The antibody Fv covers a largely helical face of a helix-turn-helix protein from Bacillota, together with the loops beside it. A phenylalanine, a leucine and some prolines offer nonpolar surface there, among glutamines and positively charged arginines. All the structures and binding effects described here come from computation, with none measured in an experiment.

The target sequence is: MAYYPRLRDMREDHDLTQQKLAEYLGMPQPQYFRYEQGLRDIPTDILIQLAKLYNTTTDYLLGLTDDPVIPKRPRGASRTPPPTNTRLYK

The starting Fv is: VH: QVQLVQSGAEVKKPGSSVKVSCKASGYTSNFYIIHWVRQAPGQGLEWMGIISMFLGTKYYNQRFKGRVTITADESTSTAYMELSSLRSEDTAVYYCAREDPEVPAFQYWGQGTLVTVSS VL: DIVMTQTPLSLSVTPGQPASISCRSSQSLLDDEGDTWLHWYLQKPGQSPQLLIYKVSNRASGVPDRFSGSGSGTDFTLKISRVEAEDVGVYYCMQDLHSPATFGQGTKLEIK

Computed backbone of the complex, before any changes:
Amino acid sequence: MAYYPRLRDMREDHDLTQQKLAEYLGMPQPQYFRYEQGLRDIPTDILIQLAKLYNTTTDYLLGLTDDPVIPKRPRGASRTPPPTNTRLYK
Amino acid sequence: QVQLVQSGAEVKKPGSSVKVSCKASGYTSNFYIIHWVRQAPGQGLEWMGIISMFLGTKYYNQRFKGRVTITADESTSTAYMELSSLRSEDTAVYYCAREDPEVPAFQYWGQGTLVTVSS
Amino acid sequence: DIVMTQTPLSLSVTPGQPASISCRSSQSLLDDEGDTWLHWYLQKPGQSPQLLIYKVSNRASGVPDRFSGSGSGTDFTLKISRVEAEDVGVYYCMQDLHSPATFGQGTKLEIK
């Protein structure tokens, strides 16, 4: 299983106990403990909830970036439509 | 082969503290957990608390309300359980048990440490 | 705390006969991912507990296939298809989904 140290770091930085965070997420504390320790892979929906709670990105929590700030996209920055047949690939 | 070797039996007076050690040997994974469980004479099993060996994250059975302190020394692969303000009802065999991600249960157990509290 | 209730508390079995031990939890042991956190341990006379079954039905390494576990939600069963003399001891169910982890009161198995 993968260990993501920022899950613990962000919880502690926000002065949250495992119990209180588990209650927020709607799970028993031992279940959250296992995700935070890397004993069980964290579900994507829980990871997204944590990113929202901490006002950061899933990439930051997973260690894919060191920038905790949510990127902003300027309005209207790209107007190039995908190729017409893109709608059919899938 | 994983082994858990605990410190020896102790005789304590009421009001004192005891510290039991649990040394893990054999193959060491990155994410193993030590639990502490006790068993009073002729009785069942009571879970006391848990520690993540590499991370130091811990939590306790609230029944013990700050009388139990669990620590780890990752450099020696040793976990410790300290029980303070001992009472005669704390007389029990104290076990450490190890949980690994592959088998998420108490797969490996120490030999037990008898702690006797008597006046 | 989650109460784990075992029945019977004592069992006397003729060698070669089946045995069945029931465990009931005061709350569901099913998590949001579909796993059920119910385990079985055996404590042989004078020994530390040993893991028999984890997550309802998974046999631990080295456990004979005459041991099986089943159940869901709050009701669980450990079965021994043919009891042998080495099976004597106290059987405990345990849950660790909810804090604190809790054990059943134990079922003592004896040979008749």

Numbering runs sequentially along each chain, not by an antibody scheme. At the start, the heavy chain lies over target Tyr3, Phe33, Gln37 and Leu39 and reaches target Arg8. The light chain meets target Pro28 and Pro30 and sets acidic side chains against target Arg34 and Arg40. Each mutant is compared with the baseline, meaning the best design so far.

Changing heavy-chain Pro101 to Leu weakens predicted binding. The proline, in CDR-H3, rests against target Leu39, whereas the leucine mutant cannot be placed on the target with confidence. Proline restricts the backbone, so it may be holding the loop in shape as well as supplying a contact.

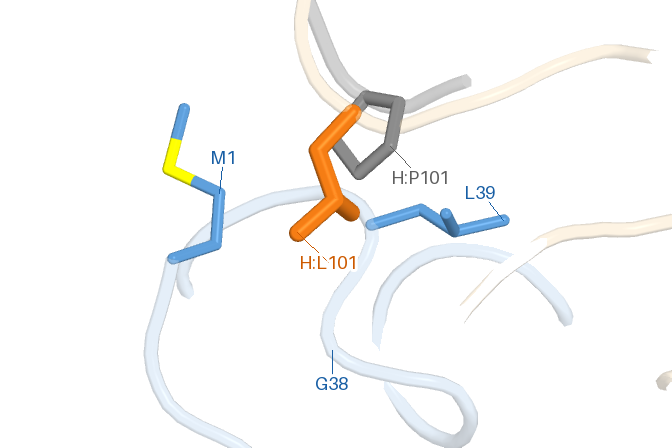
Heavy-chain Pro101 to Leu is laid onto the earlier pose near target Met1, Gly38 and Leu39, with the old side chain gray, the new one orange and target residues blue. These views use one predicted model apiece and draw its polar contacts as dashes; the text follows the consensus of the predictions, so the two can differ.

With heavy-chain Glu99 to Arg, predicted affinity goes down. This CDR-H3 glutamate only grazes target Arg34, and the mutant has no reliable bound model. Reversing the charge probably puts two arginines close enough to repel, which can matter even where direct contact is slight.

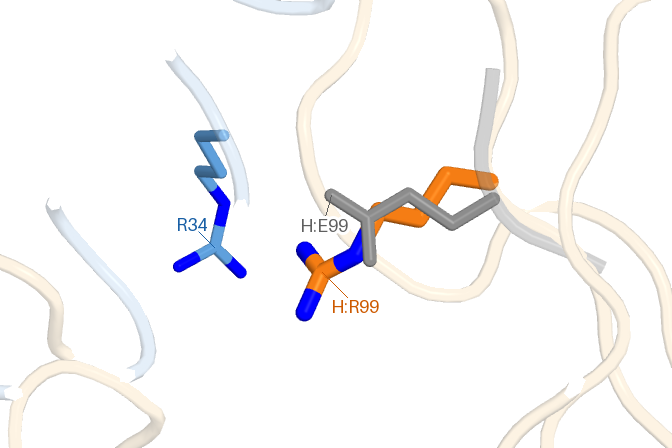
Heavy-chain Glu99 to Arg is overlaid on the earlier pose beside target Arg34.

Light-chain His98 to Tyr seems highly favorable to modelled binding, and this mutant becomes the baseline. The histidine, in CDR-L3, hardly reaches target Pro28 and Pro30, while the tyrosine settles against Pro28. Aromatic faces pair well with proline rings, and the larger, less polar ring plausibly covers this one better.

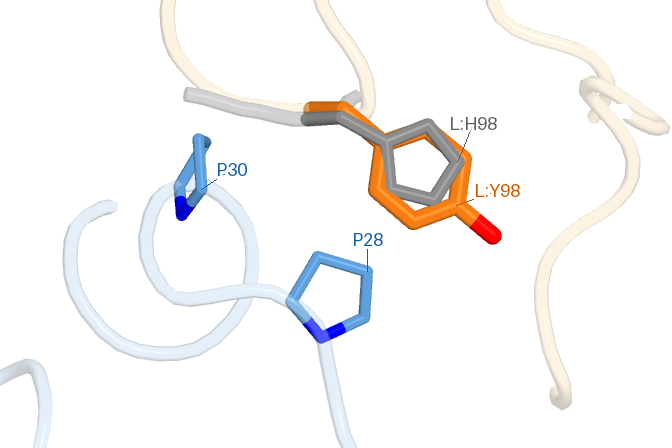
Light-chain His98 to Tyr is shown with target Pro28 and Pro30.

The call for light-chain Trp37 to Phe is that predicted binding is down. This framework tryptophan lies against both target Arg34 and Arg40. Phenylalanine keeps only Arg40, and light-chain Glu33 also loses its packing against that arginine. The broad indole, a good partner for cationic groups, appears to span a distance that a single ring cannot.

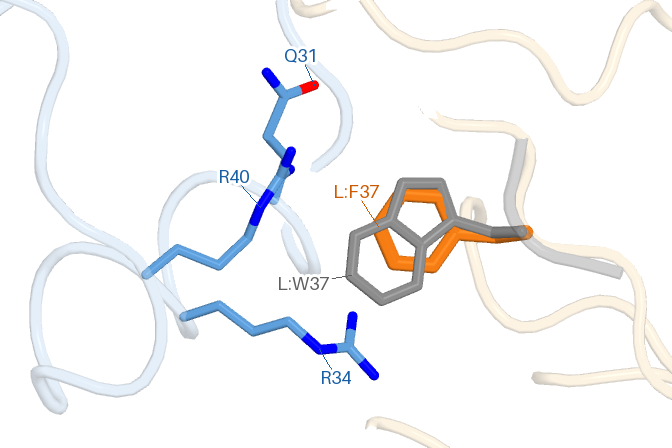
Light-chain Trp37 to Phe is shown among target Gln31, Arg34 and Arg40.

As far as computed binding goes, heavy-chain Tyr59 to Trp is severely detrimental. The tyrosine, in CDR-H2, fits against target Gln29, Pro30 and Phe33. With tryptophan the arrangement of the complex is uncertain, so there are no new contacts to read, though the bulkier ring may suit this spot poorly.

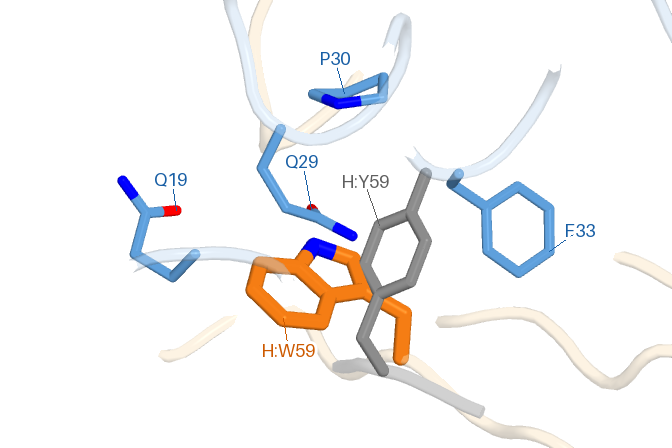
Heavy-chain Tyr59 to Trp is superposed on the earlier pose with target Gln19, Gln29, Pro30 and Phe33.

What light-chain Asp32 to Asn does is strengthen predicted binding, and the edit joins Tyr98 in the baseline. This CDR-L1 position is peripheral: aspartate brushes target Gly26, and asparagine brushes target Met27 and Gln31. Elsewhere, heavy-chain Glu99 gains a salt bridge to target Arg34, and light-chain Asp31 comes against target Gln31. Removing a charge from a very acidic loop may let the interface settle, but the residue's own contacts explain little.

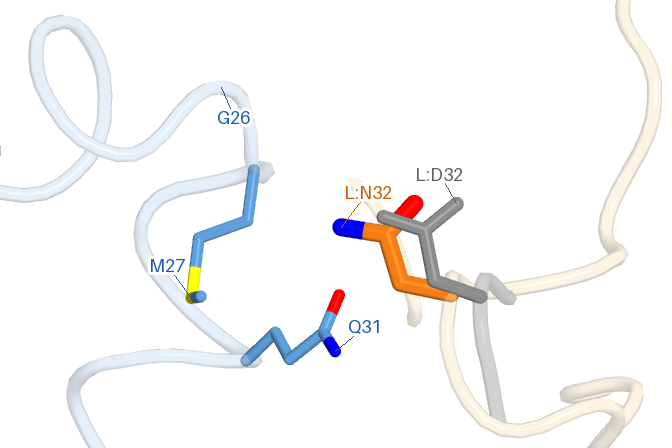
Light-chain Asp32 to Asn appears with target Gly26, Met27 and Gln31.

Under heavy-chain Tyr59 to Trp, now made on this baseline, expected affinity goes down. Here tyrosine contacts target Gln29 and Phe33. Tryptophan keeps both and adds target Pro30, while heavy-chain Ser52 gains contact with Phe33. The added packing does not account for the loss, and it shows that touching more of the target need not help.

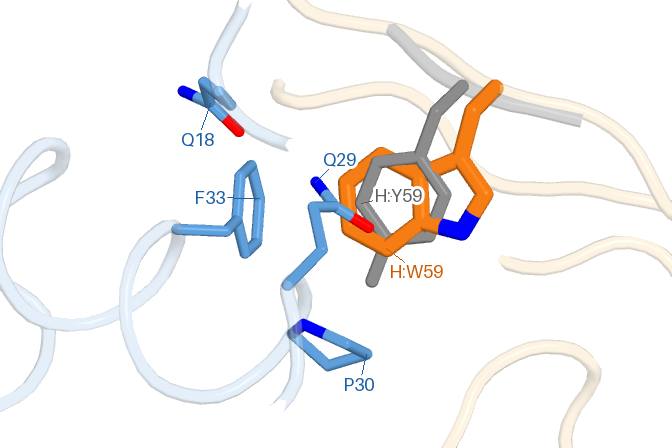
Heavy-chain Tyr59 to Trp appears with target Gln18, Gln29, Pro30 and Phe33.

Placed in the baseline, light-chain Asp96 to Val seems inconsequential for predicted binding and is not kept. The CDR-L3 aspartate holds target Arg34 through a salt bridge and a backbone hydrogen bond, whereas valine only skims target Pro30 and Arg34. Light-chain Asn32 gains a hydrogen bond to the backbone of target Gly26, which may compensate. Heavy-chain Glu99 may also be partner enough for the arginine.

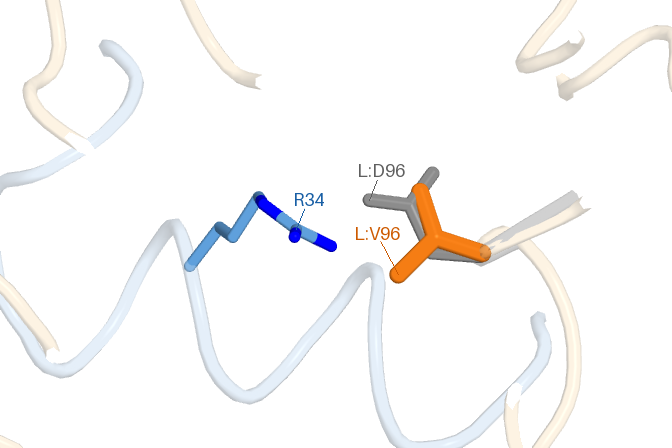
Light-chain Asp96 to Val is shown beside target Arg34.

For heavy-chain Thr57 to Arg, the prediction is that binding is sharply down. The threonine, in CDR-H2, sits against target Phe33 and Gln37, and the mutant yields no trustworthy placement. Target Arg8 is close, having hydrogen-bonded to this threonine in the starting design, so repulsion between positive charges is a likely cause, perhaps with crowding.

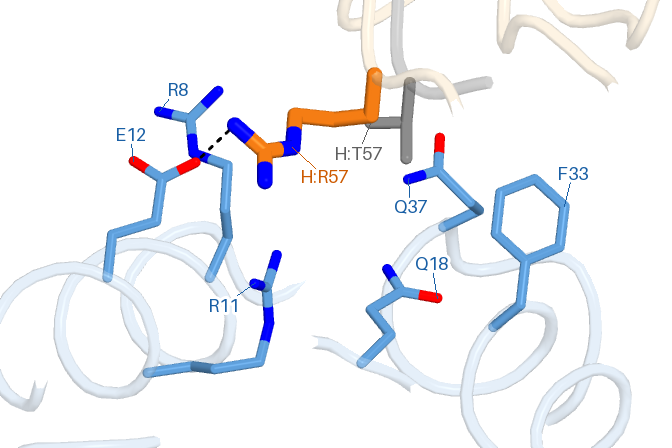
Heavy-chain Thr57 to Arg is drawn with target Arg8, Arg11, Glu12, Gln18, Phe33 and Gln37.

In terms of modelled binding, heavy-chain Thr57 to Asp is beneficial, and it enters the baseline. Aspartate gives up threonine's contact with target Phe33 but lies against target Arg8 and Gln37, forming a salt bridge with the first and a hydrogen bond with the second. These gains apparently outweigh both the nearby negative charge of target Glu36 and the loss of the backbone hydrogen bond between heavy-chain Leu55 and Arg8.

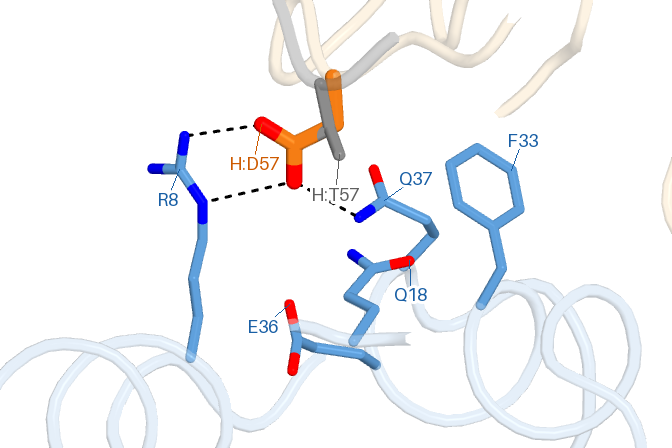
Heavy-chain Thr57 to Asp is drawn with target Arg8, Gln18, Phe33, Glu36 and Gln37.

The effect of heavy-chain Ile50 to Asn is to weaken predicted binding greatly. This CDR-H2 isoleucine presses against target Phe33, while asparagine makes no lasting contact with the target. Other residues shift too. Heavy-chain Tyr59 trades packing against target Pro30 for a hydrogen bond to target Gln18, and light-chain Asn32 moves its hydrogen bond from target Gln31 to the backbone of target Gly26. A polar amide is probably a poor substitute for hydrophobic cover on the phenyl ring.

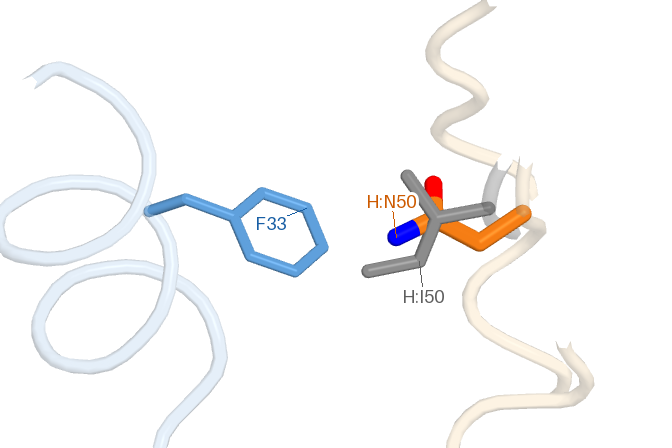
Heavy-chain Ile50 to Asn is shown next to target Phe33.

With heavy-chain Tyr59 to Trp on the baseline that carries Asp57, computed affinity falls. Tyrosine touches target Gln29, Pro30 and Phe33, and tryptophan loses Phe33. Heavy-chain Ser52 picks up that ring and heavy-chain Asp57 gains a hydrogen bond to target Gln18, without rescuing the mutant. Tryptophan has now fared worse in three backgrounds, including one where it kept Phe33, so the trouble is more likely its overall shape or the missing hydroxyl than any single packing contact.

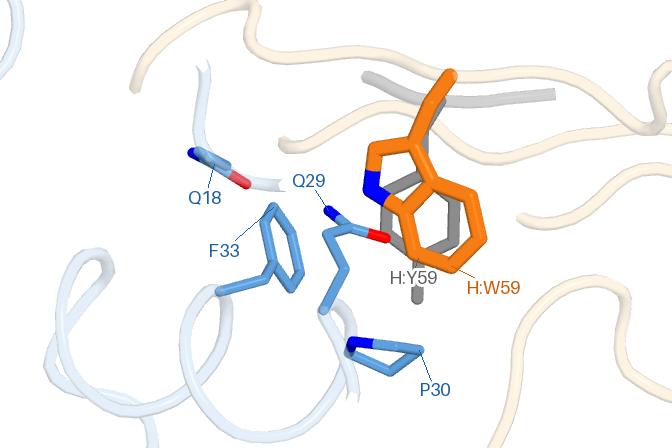
Heavy-chain Tyr59 to Trp is seen against target Gln18, Gln29, Pro30 and Phe33.

Light-chain Tyr98 to Phe appears to make little difference to predicted binding, so tyrosine stays. Either ring lies against target Pro28. Because this edit removes only the hydroxyl, it suggests that the earlier gain over histidine comes from the six-membered ring.

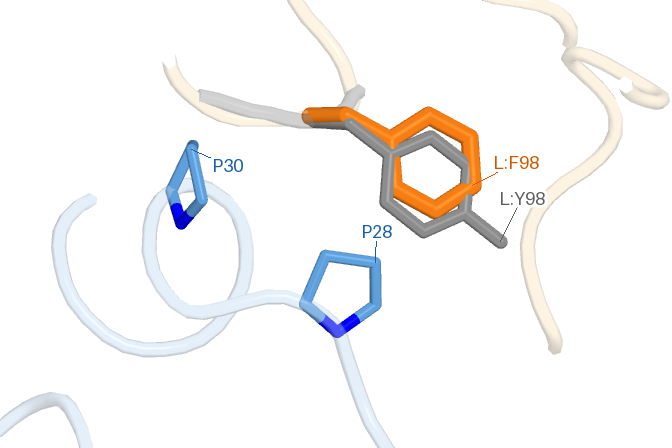
Light-chain Tyr98 to Phe is shown with target Pro28 and Pro30.

The call on heavy-chain Phe31 to Trp is that modelled binding is flat, and the baseline is unchanged. The CDR-H1 phenylalanine leans on target Tyr3. Tryptophan does the same, reaches target Gly38 and hydrogen-bonds to the backbone of target Gln37. There seems to be room for the larger ring, but the contacts do not explain why the additions bring no benefit.

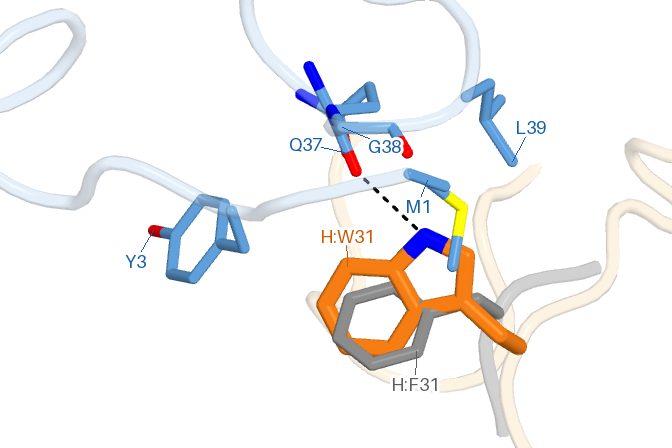
Heavy-chain Phe31 to Trp appears among target Met1, Tyr3, Gln37, Gly38 and Leu39.

As far as predicted binding goes, heavy-chain Leu55 to Arg is neutral, and leucine is retained. In CDR-H2, the leucine contacts target Tyr3 and Gln37. Arginine loses Gln37 but keeps Tyr3 and adds a hydrogen bond to it, while bringing its charge close to target Arg8. The gain and the penalties may roughly cancel.

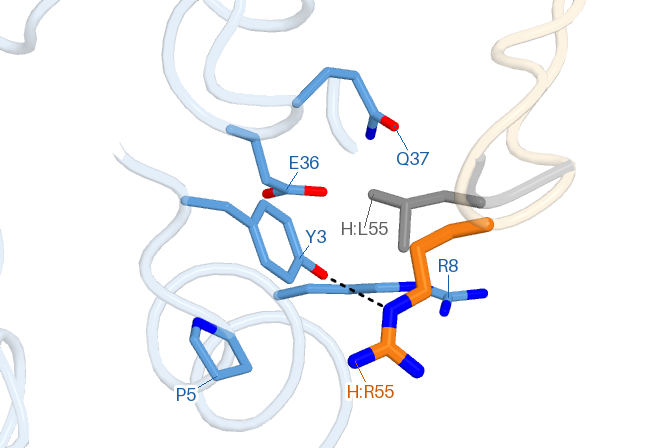
Heavy-chain Leu55 to Arg is drawn with target Tyr3, Pro5, Arg8, Glu36 and Gln37.

What heavy-chain Asp57 to Leu does is weaken computed binding by a wide margin. Leucine still lies against target Arg8 and Gln37, but it can make neither the salt bridge nor the hydrogen bond. Heavy-chain Leu55 recovers its backbone hydrogen bond to Arg8, which is not enough. Taken with threonine and arginine, this implies that the position rewards polar complementarity, especially a negative charge, more than packing.

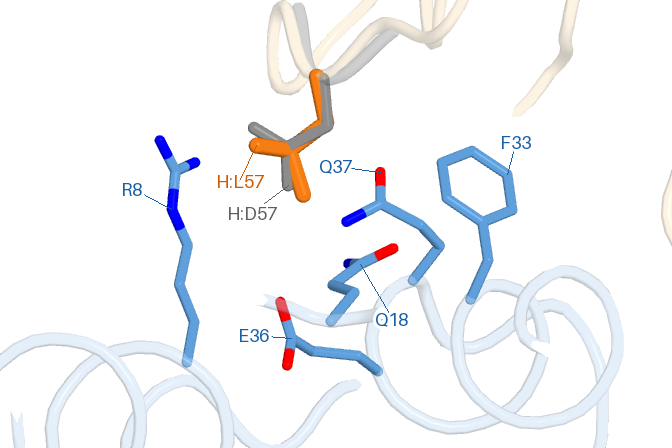
Heavy-chain Asp57 to Leu is shown with target Arg8, Gln18, Phe33, Glu36 and Gln37.

Under light-chain Ser99 to Arg, predicted affinity drops steeply. The small CDR-L3 serine tucks against target Pro30. Arginine keeps that contact, reaches target Phe33 and hydrogen-bonds to target Gln29, but the interface rearranges around it. Heavy-chain Tyr59 comes off Pro30, heavy-chain Asp57 loses its packing against target Gln37, and light-chain Asn32 loses its hydrogen bond to target Gln31. New hydrogen bonds join heavy-chain Leu55 to target Arg8, heavy-chain Tyr59 to target Gln18 and light-chain Asn32 to target Gly26, yet they do not make up the difference. The long side chain probably intrudes on a patch that Tyr59 already fills.

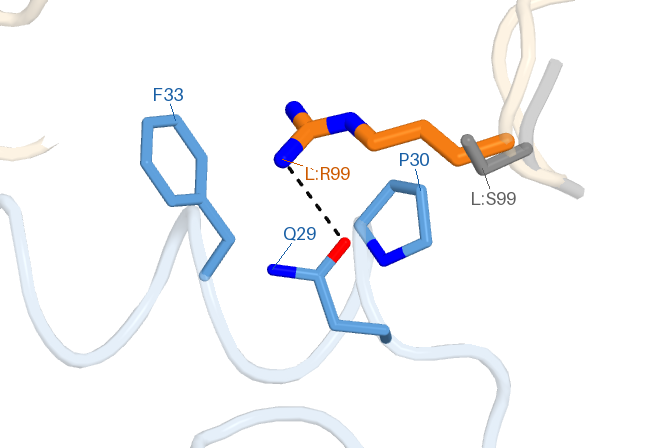
Light-chain Ser99 to Arg is shown with target Gln29, Pro30 and Phe33.

The best design in the series carries light-chain His98 to Tyr, light-chain Asp32 to Asn and heavy-chain Thr57 to Asp. Its predicted binding is far better than that of the starting Fv, and its interface is modelled with confidence.

Its sequence is: VH: QVQLVQSGAEVKKPGSSVKVSCKASGYTSNFYIIHWVRQAPGQGLEWMGIISMFLGDKYYNQRFKGRVTITADESTSTAYMELSSLRSEDTAVYYCAREDPEVPAFQYWGQGTLVTVSS VL: DIVMTQTPLSLSVTPGQPASISCRSSQSLLDNEGDTWLHWYLQKPGQSPQLLIYKVSNRASGVPDRFSGSGSGTDFTLKISRVEAEDVGVYYCMQDLYSPATFGQGTKLEIK

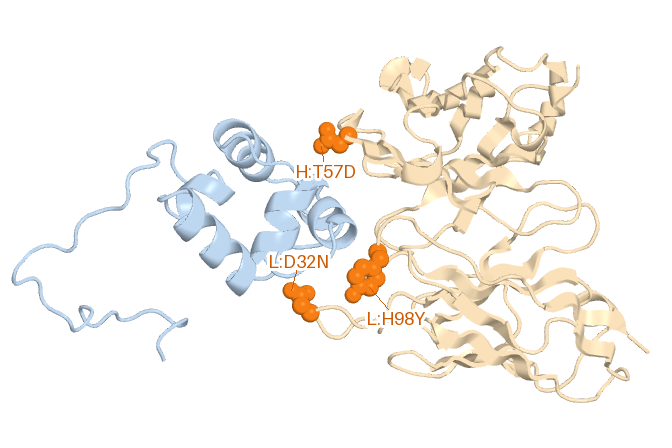
The whole final complex shows the target in pale blue and the binder in pale orange, with side chains that differ from the start as orange spheres.

For this target, the predictions favor nonpolar cover around Phe33 and the nearby prolines, with acidic partners for the arginines. On the heavy chain, that means a hydrophobic Ile50 against target Phe33, Tyr59 across target Gln29, Pro30 and Phe33, and Pro101 against target Leu39. Heavy-chain Asp57 pairs with target Arg8 and Gln37, and heavy-chain Glu99 with target Arg34. On the light chain, they favor tyrosine or phenylalanine at position 98 against target Pro28, a small residue at 99, and Trp37 spanning target Arg34 and Arg40. Neutral asparagine is preferred to aspartate at light-chain position 32, while its neighbors Asp31, Glu33 and Asp35 form salt bridges with target Arg40, although no mutant tests them.

Heavy-chain positions 31 and 55 and light-chain position 96 each tolerate the one replacement tried. The predictions argue against arginine at heavy-chain 57 or 99 or light-chain 99, leucine at heavy-chain 57 or 101, a polar amide at heavy-chain 50, a larger ring at heavy-chain 59 and a smaller one at light-chain 37.